# Side-chain substitutions in a minibinder against a DUF2442 domain-containing protein

The target was a DUF2442 domain-containing protein from Suipraeoptans intestinalis, possibly a single domain of it, with the sequence: MYMVFHHAAKELRLLGEGVLEVDFVNGERRRYDMKVLIPKIPCMKRLIEEEDFFQKGVLSPAGWGIRWDDEVDTDIEEIYVNGVAI

The starting design was a helical minibinder of 91 residues: MEELARALERLLRRLERIFARATEENVDEAKDETVDALAELDREYGNPTIEAVIDFFRHLEGPDEEGLYRRFMRELRFLIRNIRRFIARLQ

Computed backbone of the complex, before any changes:
């Protein structure tokens, strides 16, 4: 049985103020505001409060996640499911 | 979806055991075990993005055993975090 259940990113753009865009391997694109995660994951507020920290974000090698450091990261499926299609 | 969540939970438990047992001395075996765990899920679902993760771990290298160990543990830690969050999304 075949099913695509988890997506992978091929490109990341960091727009500022916690807002980012992701191009997925499947050709879809999403825009996402990381601030929506702060209530559930308080350490995410570092993305807004620390100077230049947001711009340090990178895709993981296989495109399954976005990392800022060892404490702040997210899985890419959050962006795919909850981002705005563009 | 319940079947996928259970399969992912089995994978997560297996990856957590690998993470707990891995050392500089056995890191090559830990890599192979990680690939085997991911391949079990891939056989059931045939997911291209899982295959990409498998390929990444299969080819993971370092300048020496300590370097490979540090890279492996860092990448496995992130994979575990990603899977845990994904499982939570399914519930």
């Amino acid at each position: 049985m075949y099913m695509v259940f988890h997506h992978a990113a091929k490109e990341l753009r960091l727009l500022g103020e916690g807002v980012l865009e992701v191009d997925f391997v499947n050709g879809e694109r999403r825009r996402y505001d990381m601030k929506v995660l702060i209530p559930k994951i308080p350490c995410m507020k570092r993305l807004i409060e620390e100077e230049d920290f947001f711009q340090k974000g990178v895709l993981s090698p296989a495109g399954w996640g976005i990392r800022w450091d060892d404490e702040v990261d997210t899985d890419i499926e959050e962006i795919y499911v909850n981002g705005v299609a563009i | 979806m319940e079947e996928l969540a259970r399969a992912l939970e089995r994978l997560l438990r297996r990856l957590e055991r690998i993470f707990a047992r891995a050392t500089e001395e056995n890191v090559d075996e830990a890599k192979d075990e990680t690939v085997d765990a991911l391949a079990e899920l891939d056989r059931e679902y045939g997911n291209p993005t899982i295959e990409a993760v498998i390929d990444f771990f299969r080819h993971l290298e370092g300048p020496d055993e300590e370097g490979l160990y540090r890279r492996f543990m860092r990448e496995l830690r992130f994979l575990i975090r990603n899977i845990r969050r994904f499982i939570a999304r399914l519930q």

The site spanned a loop near the target's amino terminus (V4 to A8), a loop bearing P61 and W64, and a charged stretch running from R67 to E78. In the starting design, binder helices 1 and 2 touched the target's F5, helix 3 lay against both loops, and helix 4 ran along the charged stretch. All structures and effects on binding described here were computed, and none was measured in a laboratory.

Each design was made from the best one so far, called the current lead, and compared with it.

## The loop before helix 3 and the charged face of helix 4

The first design combined N47→L and R77→L. Binder N47, in the loop before helix 3, had rested on the target's V4 and F5, while R77 in helix 4 had hydrogen-bonded to the backbone of target D70. With both substitutions, predicted binding fell sharply. L47 touched target M3 instead, L77 found no steady partner, and binder T49 lost its backbone hydrogen bond to target W64. Leucine side chains cannot form hydrogen bonds, which may have mattered, but the two effects could not be separated.

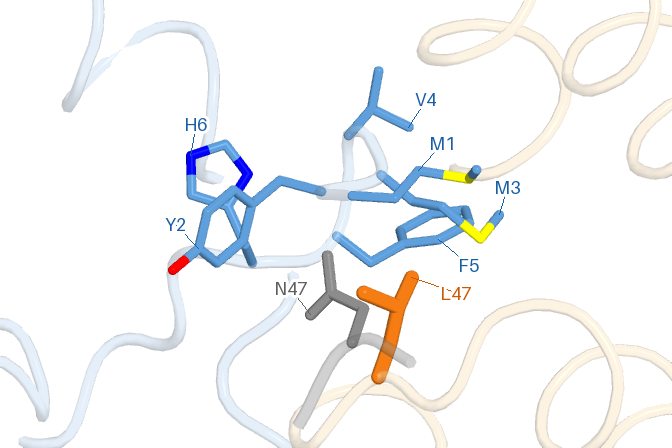
Close-up of N47→L beside target residues M1 to H6, with the old side chain gray, the new one orange and the target's residues blue. In every panel, a dashed line is a polar contact in that particular model; some don't hold up in repeat predictions, and the text doesn't count them.

E75→Q altered a helix 4 glutamate that lay against target P61 and formed a salt bridge with target R67. The resulting complex was predicted to be looser than that of the current lead. Q75 only grazed the target's P61 and W64, and the salt bridge between binder R74 and target D70 also disappeared. Glutamine keeps the size of glutamate without its charge, suggesting that the charge was what counted.

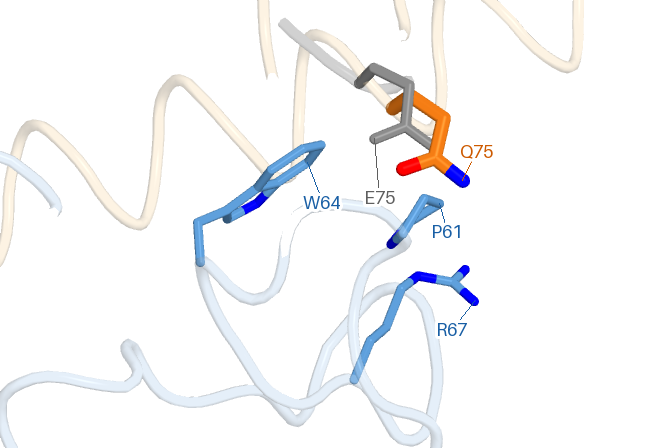
Close-up of E75→Q with target P61, W64 and R67.

E75→M gave the same partner of target P61 and R67 a flexible, nonpolar side chain. This substitution was predicted to hinder binding. M75 still leaned on P61 but could not pair with R67, so nonpolar contact apparently did not make up for the salt bridge.

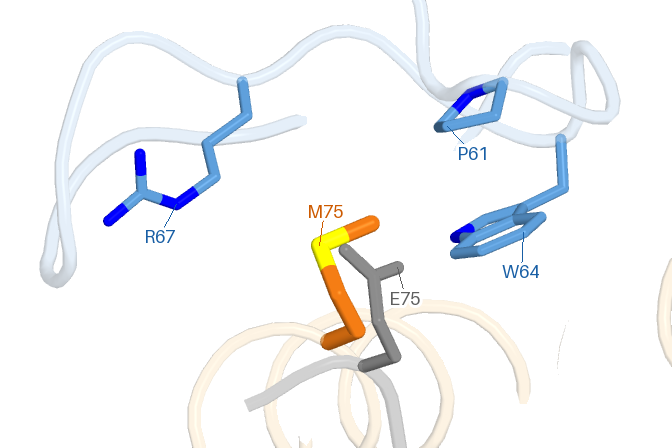
Close-up of E75→M with target P61, W64 and R67.

E75→R reversed the charge facing target R67. Predicted binding dropped steeply, and the binder could no longer be placed on the target with confidence. No new contacts could be described, although repulsion between the two arginines was a plausible cause.

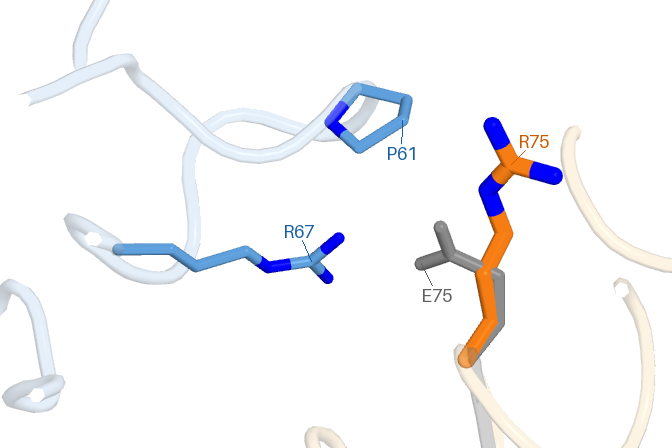
Close-up of E75→R, laid onto the earlier design's pose, with target P61 and R67.

N82→Q and R85→N were made together further along helix 4. Binder N82 had rested on target D75, and R85 had engaged target D73 through a salt bridge and a hydrogen bond to its backbone. The modelled complex was much looser than with the current lead, and its arrangement was uncertain. Asparagine lacks the reach and charge that suit arginine to this acidic surface, though the longer side chain at 82 may also have contributed.

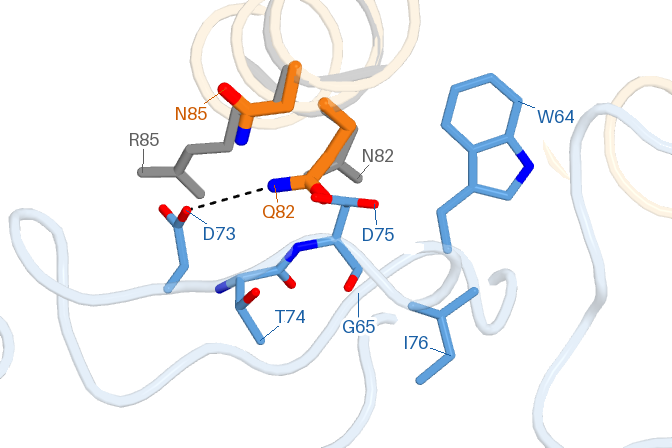
Close-up of N82→Q and R85→N with target W64, G65 and D73 to I76.

R74→N replaced a helix 4 arginine that formed a salt bridge with target D70 while sitting near the like-charged target R67. The substitution was computed to hinder binding. N74 scarcely reached either residue, and binder R77 took up a salt bridge with D70. Neither that pairing nor relief from repulsion seemed to repay the loss of R74.

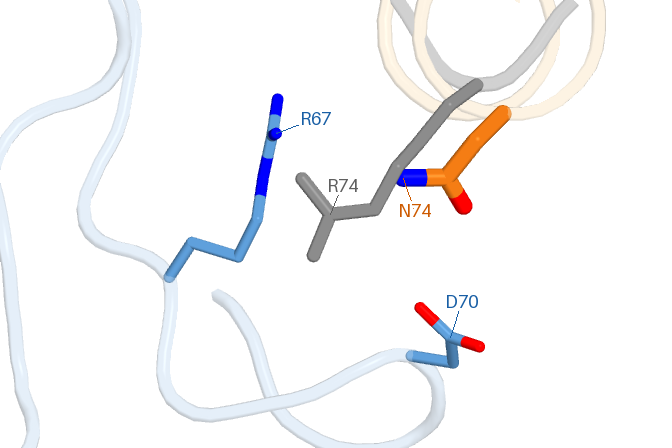
Close-up of R74→N with target R67 and D70.

## The binder's amino terminus and position 75

M1→S changed the binder's first residue, which had no steady contact with the target. Predicted binding went up, and this design became the current lead. S1 made no steady contact either, and binder I50 ceased to touch target F5, so the contacts did not explain the gain.

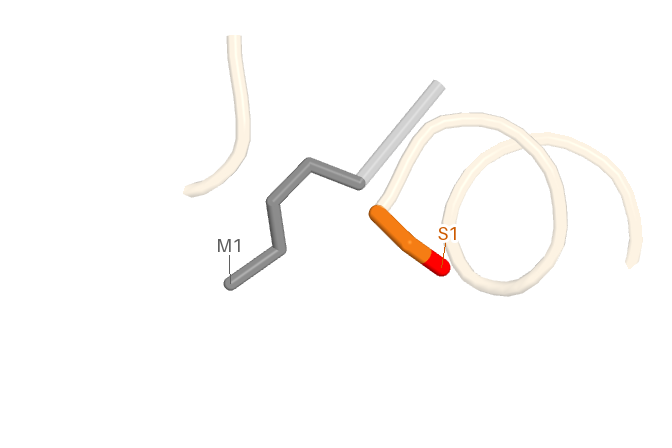
Close-up of M1→S, with no target residue near enough to be drawn.

On this background, E75→S put a short polar side chain in place of the glutamate paired with target R67. The complex was predicted to be much looser. S75 merely brushed target W64, and binder T49 lost its hold on target H7 and W64. None of the four replacements tried at 75 was negatively charged, and all fared worse, which pointed to the salt bridge as the requirement.

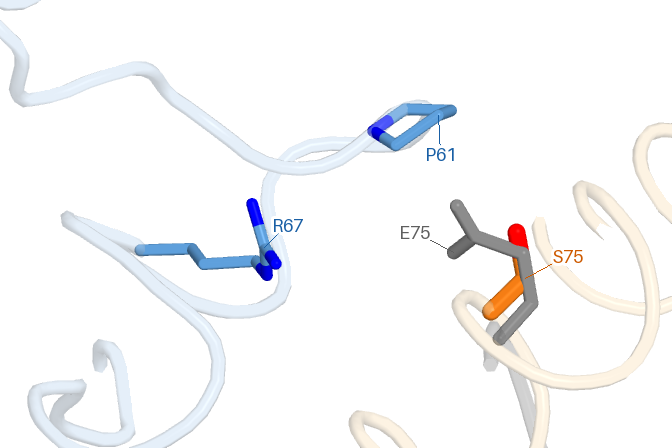
Close-up of E75→S with target P61 and R67.

## Around the target's F5 and W64

The next design paired T49→F with L79→I. Binder T49, in helix 3, had nestled against the target's H6, H7 and A8, hydrogen-bonding to the backbone of H6 and, through its own backbone, to W64. L79 in helix 4 had rested on W64. The pair was predicted to hinder binding severely. F49 touched A8 and W64 without either hydrogen bond, while I79 stayed on W64. A bulky ring probably suited this polar niche poorly, although a cost from I79 could not be excluded.

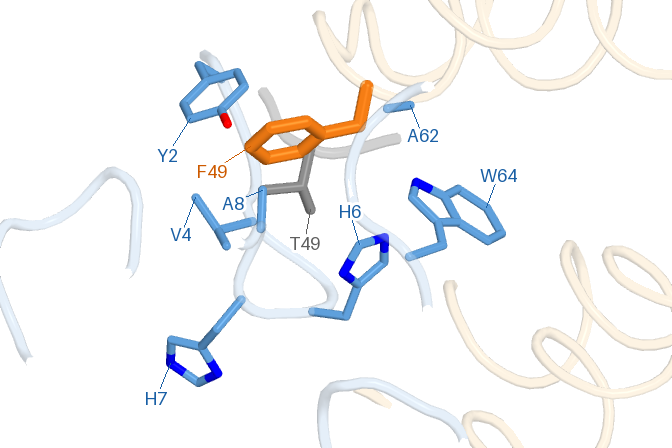
Close-up of T49→F with target residues including H6, H7, A8 and W64.

G46→Q and I83→V changed two marginal contacts: the binder's loop glycine had grazed target Y2 and M3, and I83 in helix 4 had grazed target W64. Predicted binding went down markedly. Q46 had no steady partner, V83 remained at the fringe of W64, and binder L4 and Y45 both left target F5. Glycine permits backbone angles that other residues resist, so the loop may have been strained, but the smaller valine could also have loosened the binder's own packing.

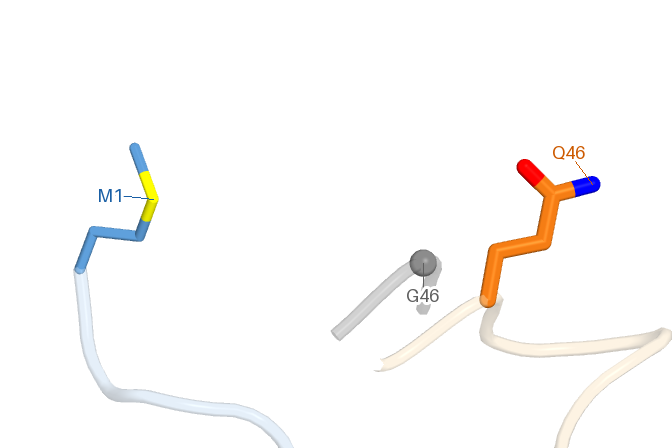
Close-up of G46→Q with target M1.

Y45→V was combined with R81→Y. Binder Y45, in helix 2, had covered target M3 and F5, while R81 in helix 4 had formed a salt bridge with target D73 and a hydrogen bond to the backbone of target E71. The complex was expected to be far looser, and no reliable binding arrangement emerged. An aromatic surface and a positive charge had been removed at once, and either loss could have been responsible.

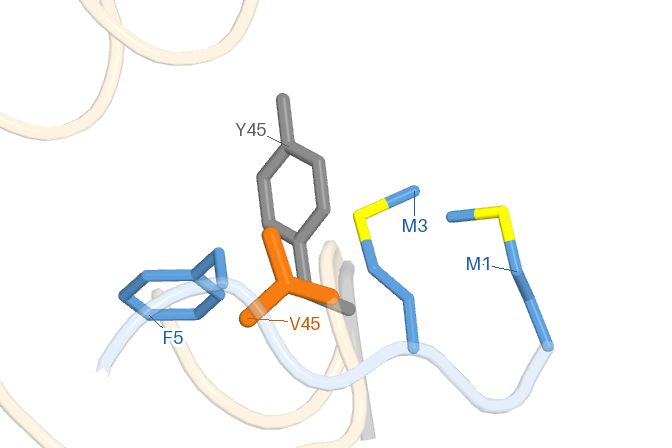
Close-up of Y45→V, laid onto the earlier design's pose, with target M1, M3 and F5.

L4→I and F56→L altered the binder's helix 1 contact with target F5 and its helix 3 contact with target P61, respectively. Together they were predicted to hinder binding greatly. I4 lost steady contact, L56 stayed on P61, and binder T49 came away from the target's H6, H7 and A8. Both side chains remained nonpolar, so shape probably mattered, though the cost could not be assigned to either one.

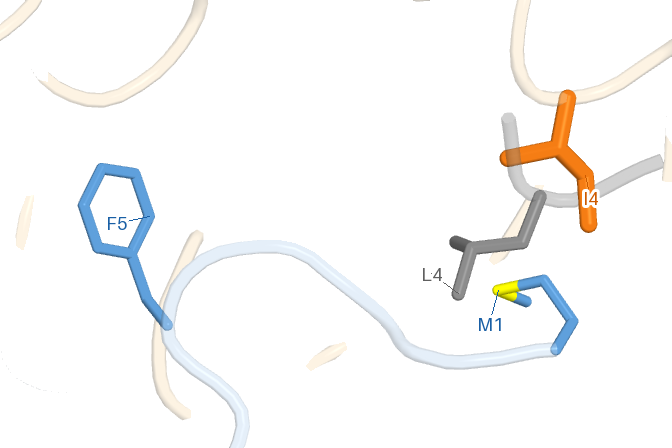
Close-up of L4→I with target M1 and F5.

N47→L was then tried with T49→Q. In the current lead, binder N47 touched target F5, and T49 sat against the target's H6 to A8 with hydrogen bonds to H6 and W64. Computed binding declined steeply. L47 kept the F5 contact, while Q49 lay on F5, A8 and W64 without those hydrogen bonds. Glutamine may have been too long to stand in for threonine, but L47 had also appeared in an earlier unfavorable pair and remained a possible cause.

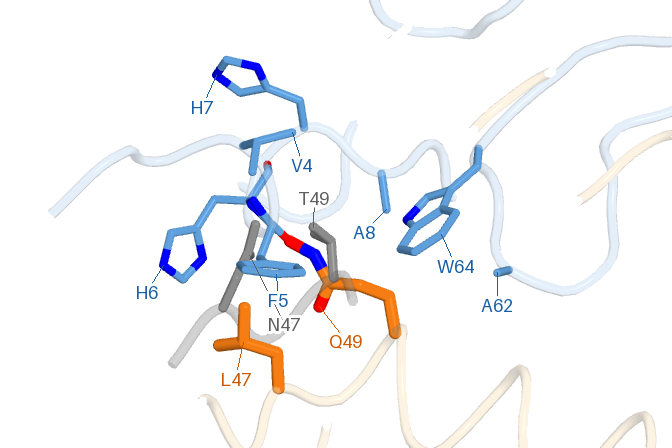
Close-up of T49→Q and N47→L with target V4 to A8, A62 and W64.

## Helices 3 and 4 along the centre of the site

N82→S shortened the helix 4 residue resting on target D75. The complex was predicted to be about as tight as with the current lead, and the substitution was not retained. S82 still touched D75, but the binder shifted: its L4 and Y45 left target F5, its L8 met target V4, and its T49 hydrogen-bonded to the backbone of F5. These gains and losses apparently balanced.

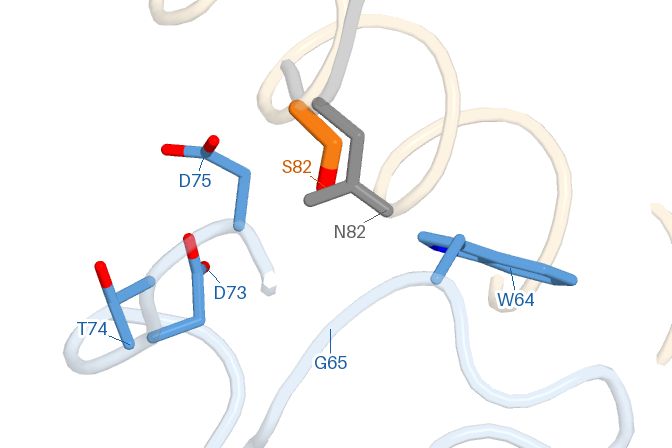
Close-up of N82→S with target W64, G65, D73, T74 and D75.

L79→F enlarged the helix 4 leucine lying against target W64. This substitution was predicted to help binding, and it joined M1→S in the current lead. F79 touched target P61 as well as W64, and binder I83 also settled onto W64. The broader ring probably covered this nonpolar patch more fully than an aliphatic side chain could.

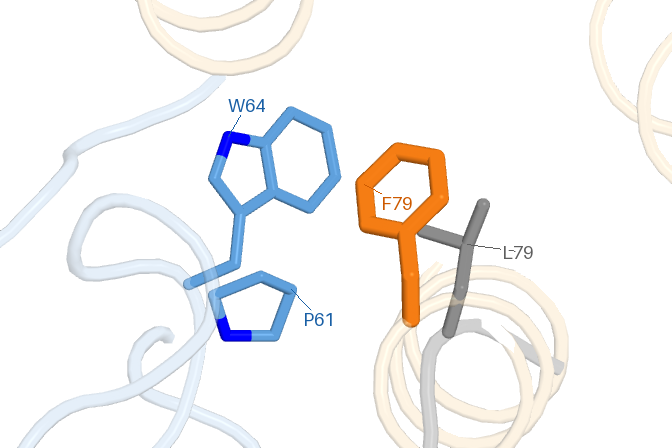
Close-up of L79→F with target P61 and W64.

T49→V and A52→L were introduced together in helix 3. In the new lead, binder T49 lay against the target's H7, A8 and W64, with a backbone hydrogen bond to W64, while A52 only skimmed target A62. Predicted binding fell a long way. V49 touched F5 and A8 without the hydrogen bond, L52 gained no firmer contact, and binder L4, Y45 and N47 all left target F5. The helix seemed to have been displaced, by either substitution or both.

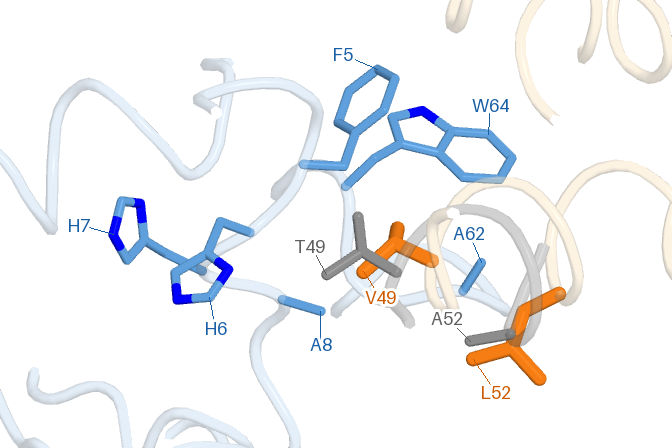
Close-up of T49→V and A52→L with target F5 to A8, A62 and W64.

T49→V was also made alone, changing only that neighbor of target H7, A8 and W64. The modelled complex was again much looser, so A52→L was not needed for a large loss. V49 hardly reached A8, and binder I50 and I83 both lost W64. Valine closely resembles threonine but has a methyl in place of the hydroxyl. Together with the phenylalanine and glutamine designs, this suggested a need for a compact side chain able to hydrogen-bond.

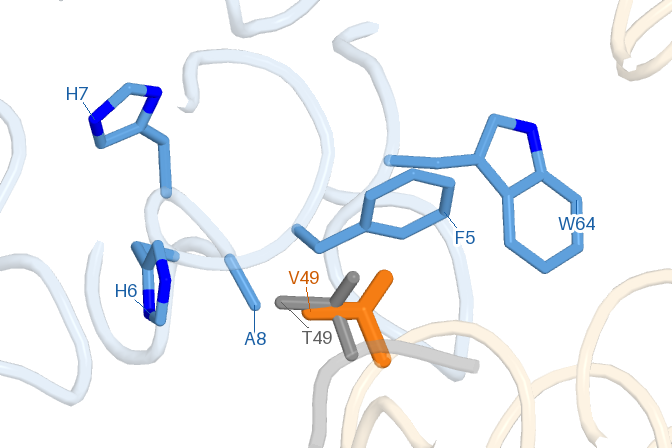
Close-up of T49→V with target F5 to A8 and W64.

F56→Y added a hydroxyl to the helix 3 ring lying on target P61 and A62. The substitution was predicted to hinder binding strongly. Y56 kept P61 but lost A62. The hydroxyl may have been crowded or left without a partner, although so small a change in contacts did not fully explain the size of the effect.

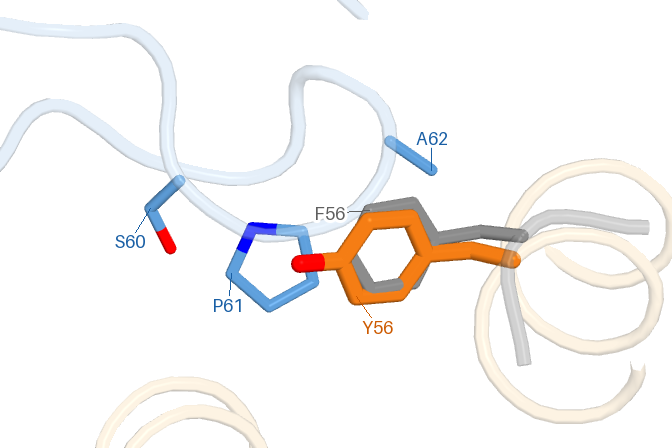
Close-up of F56→Y with target S60, P61 and A62.

N82→S was revisited alongside F86→V in helix 4. In the current lead, binder N82 hydrogen-bonded to the backbone of target W64, and F86 lay on target F5, H6 and E77. Predicted binding rose, and both substitutions were kept. The binder shifted, placing S82 on target D75 and V86 on target V4, D75 and E77, while its L8 met V4 and its T49 and I50 met F5. The smaller side chains may have let it settle into a better fit. N82→S alone had been neutral, but on a lead without F79, so the gain could not be credited to F86→V alone.

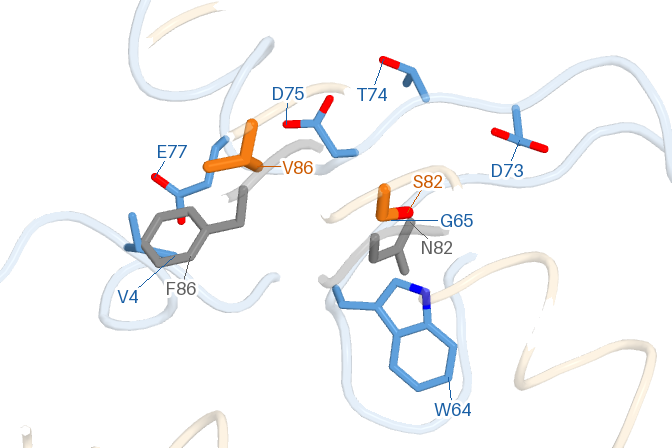
Close-up of F86→V and N82→S with target V4, W64, G65, D73 to D75 and E77.

## The interface as a whole

The best design overall carried M1→S, L79→F, N82→S and F86→V. It was predicted to bind far better than the starting design, with a confidently modelled interface.

Its sequence was: SEELARALERLLRRLERIFARATEENVDEAKDETVDALAELDREYGNPTIEAVIDFFRHLEGPDEEGLYRRFMRELRFFIRSIRRVIARLQ

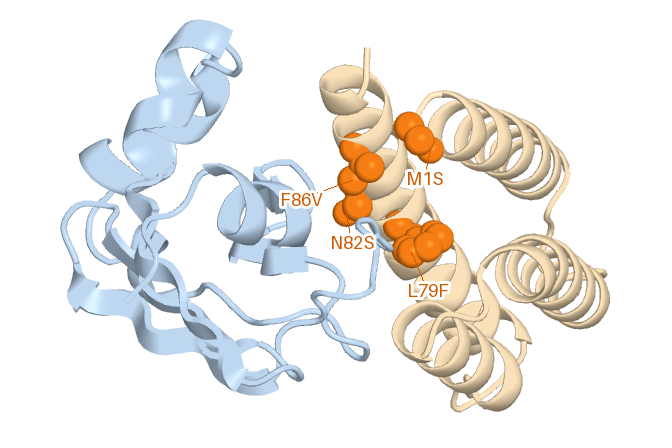
The whole final complex, with the target pale blue, the binder pale orange and the side chains that differ from the start as orange spheres.

The predictions favored nonpolar cover for the target's V4, F5, P61 and W64. In the best design, binder L4, L8 and V86 lay on V4, binder I50, F79 and I83 on F5, and binder V53, F56, F78 and F79 on W64, with F56 also covering P61. Phenylalanine was preferred to leucine at 79 and to tyrosine at 56. Beside this patch, binder position 49 favored threonine, which in the end hydrogen-bonded to the backbone of target F5.

Along the charged stretch, the predictions favored complementary charges: glutamate at binder 75 for target R67, and arginine at 74 for target D70. Binder R81 and R85 paired with target D73, R89 paired with target D75 and E78, and R77 bonded to the backbone of target D70, although none of these four was tested alone. Small side chains at binder 82 and 86 were favored as a pair, and serine at 1 was favored for no visible reason.

The substitutions to avoid, according to these predictions, were those that removed the charge at 74 or 75, took the hydroxyl from 49 or added one at 56. Changes to the binder's loop at 46 and 47 also warranted caution, since they appeared only in pairs with much weaker predicted binding.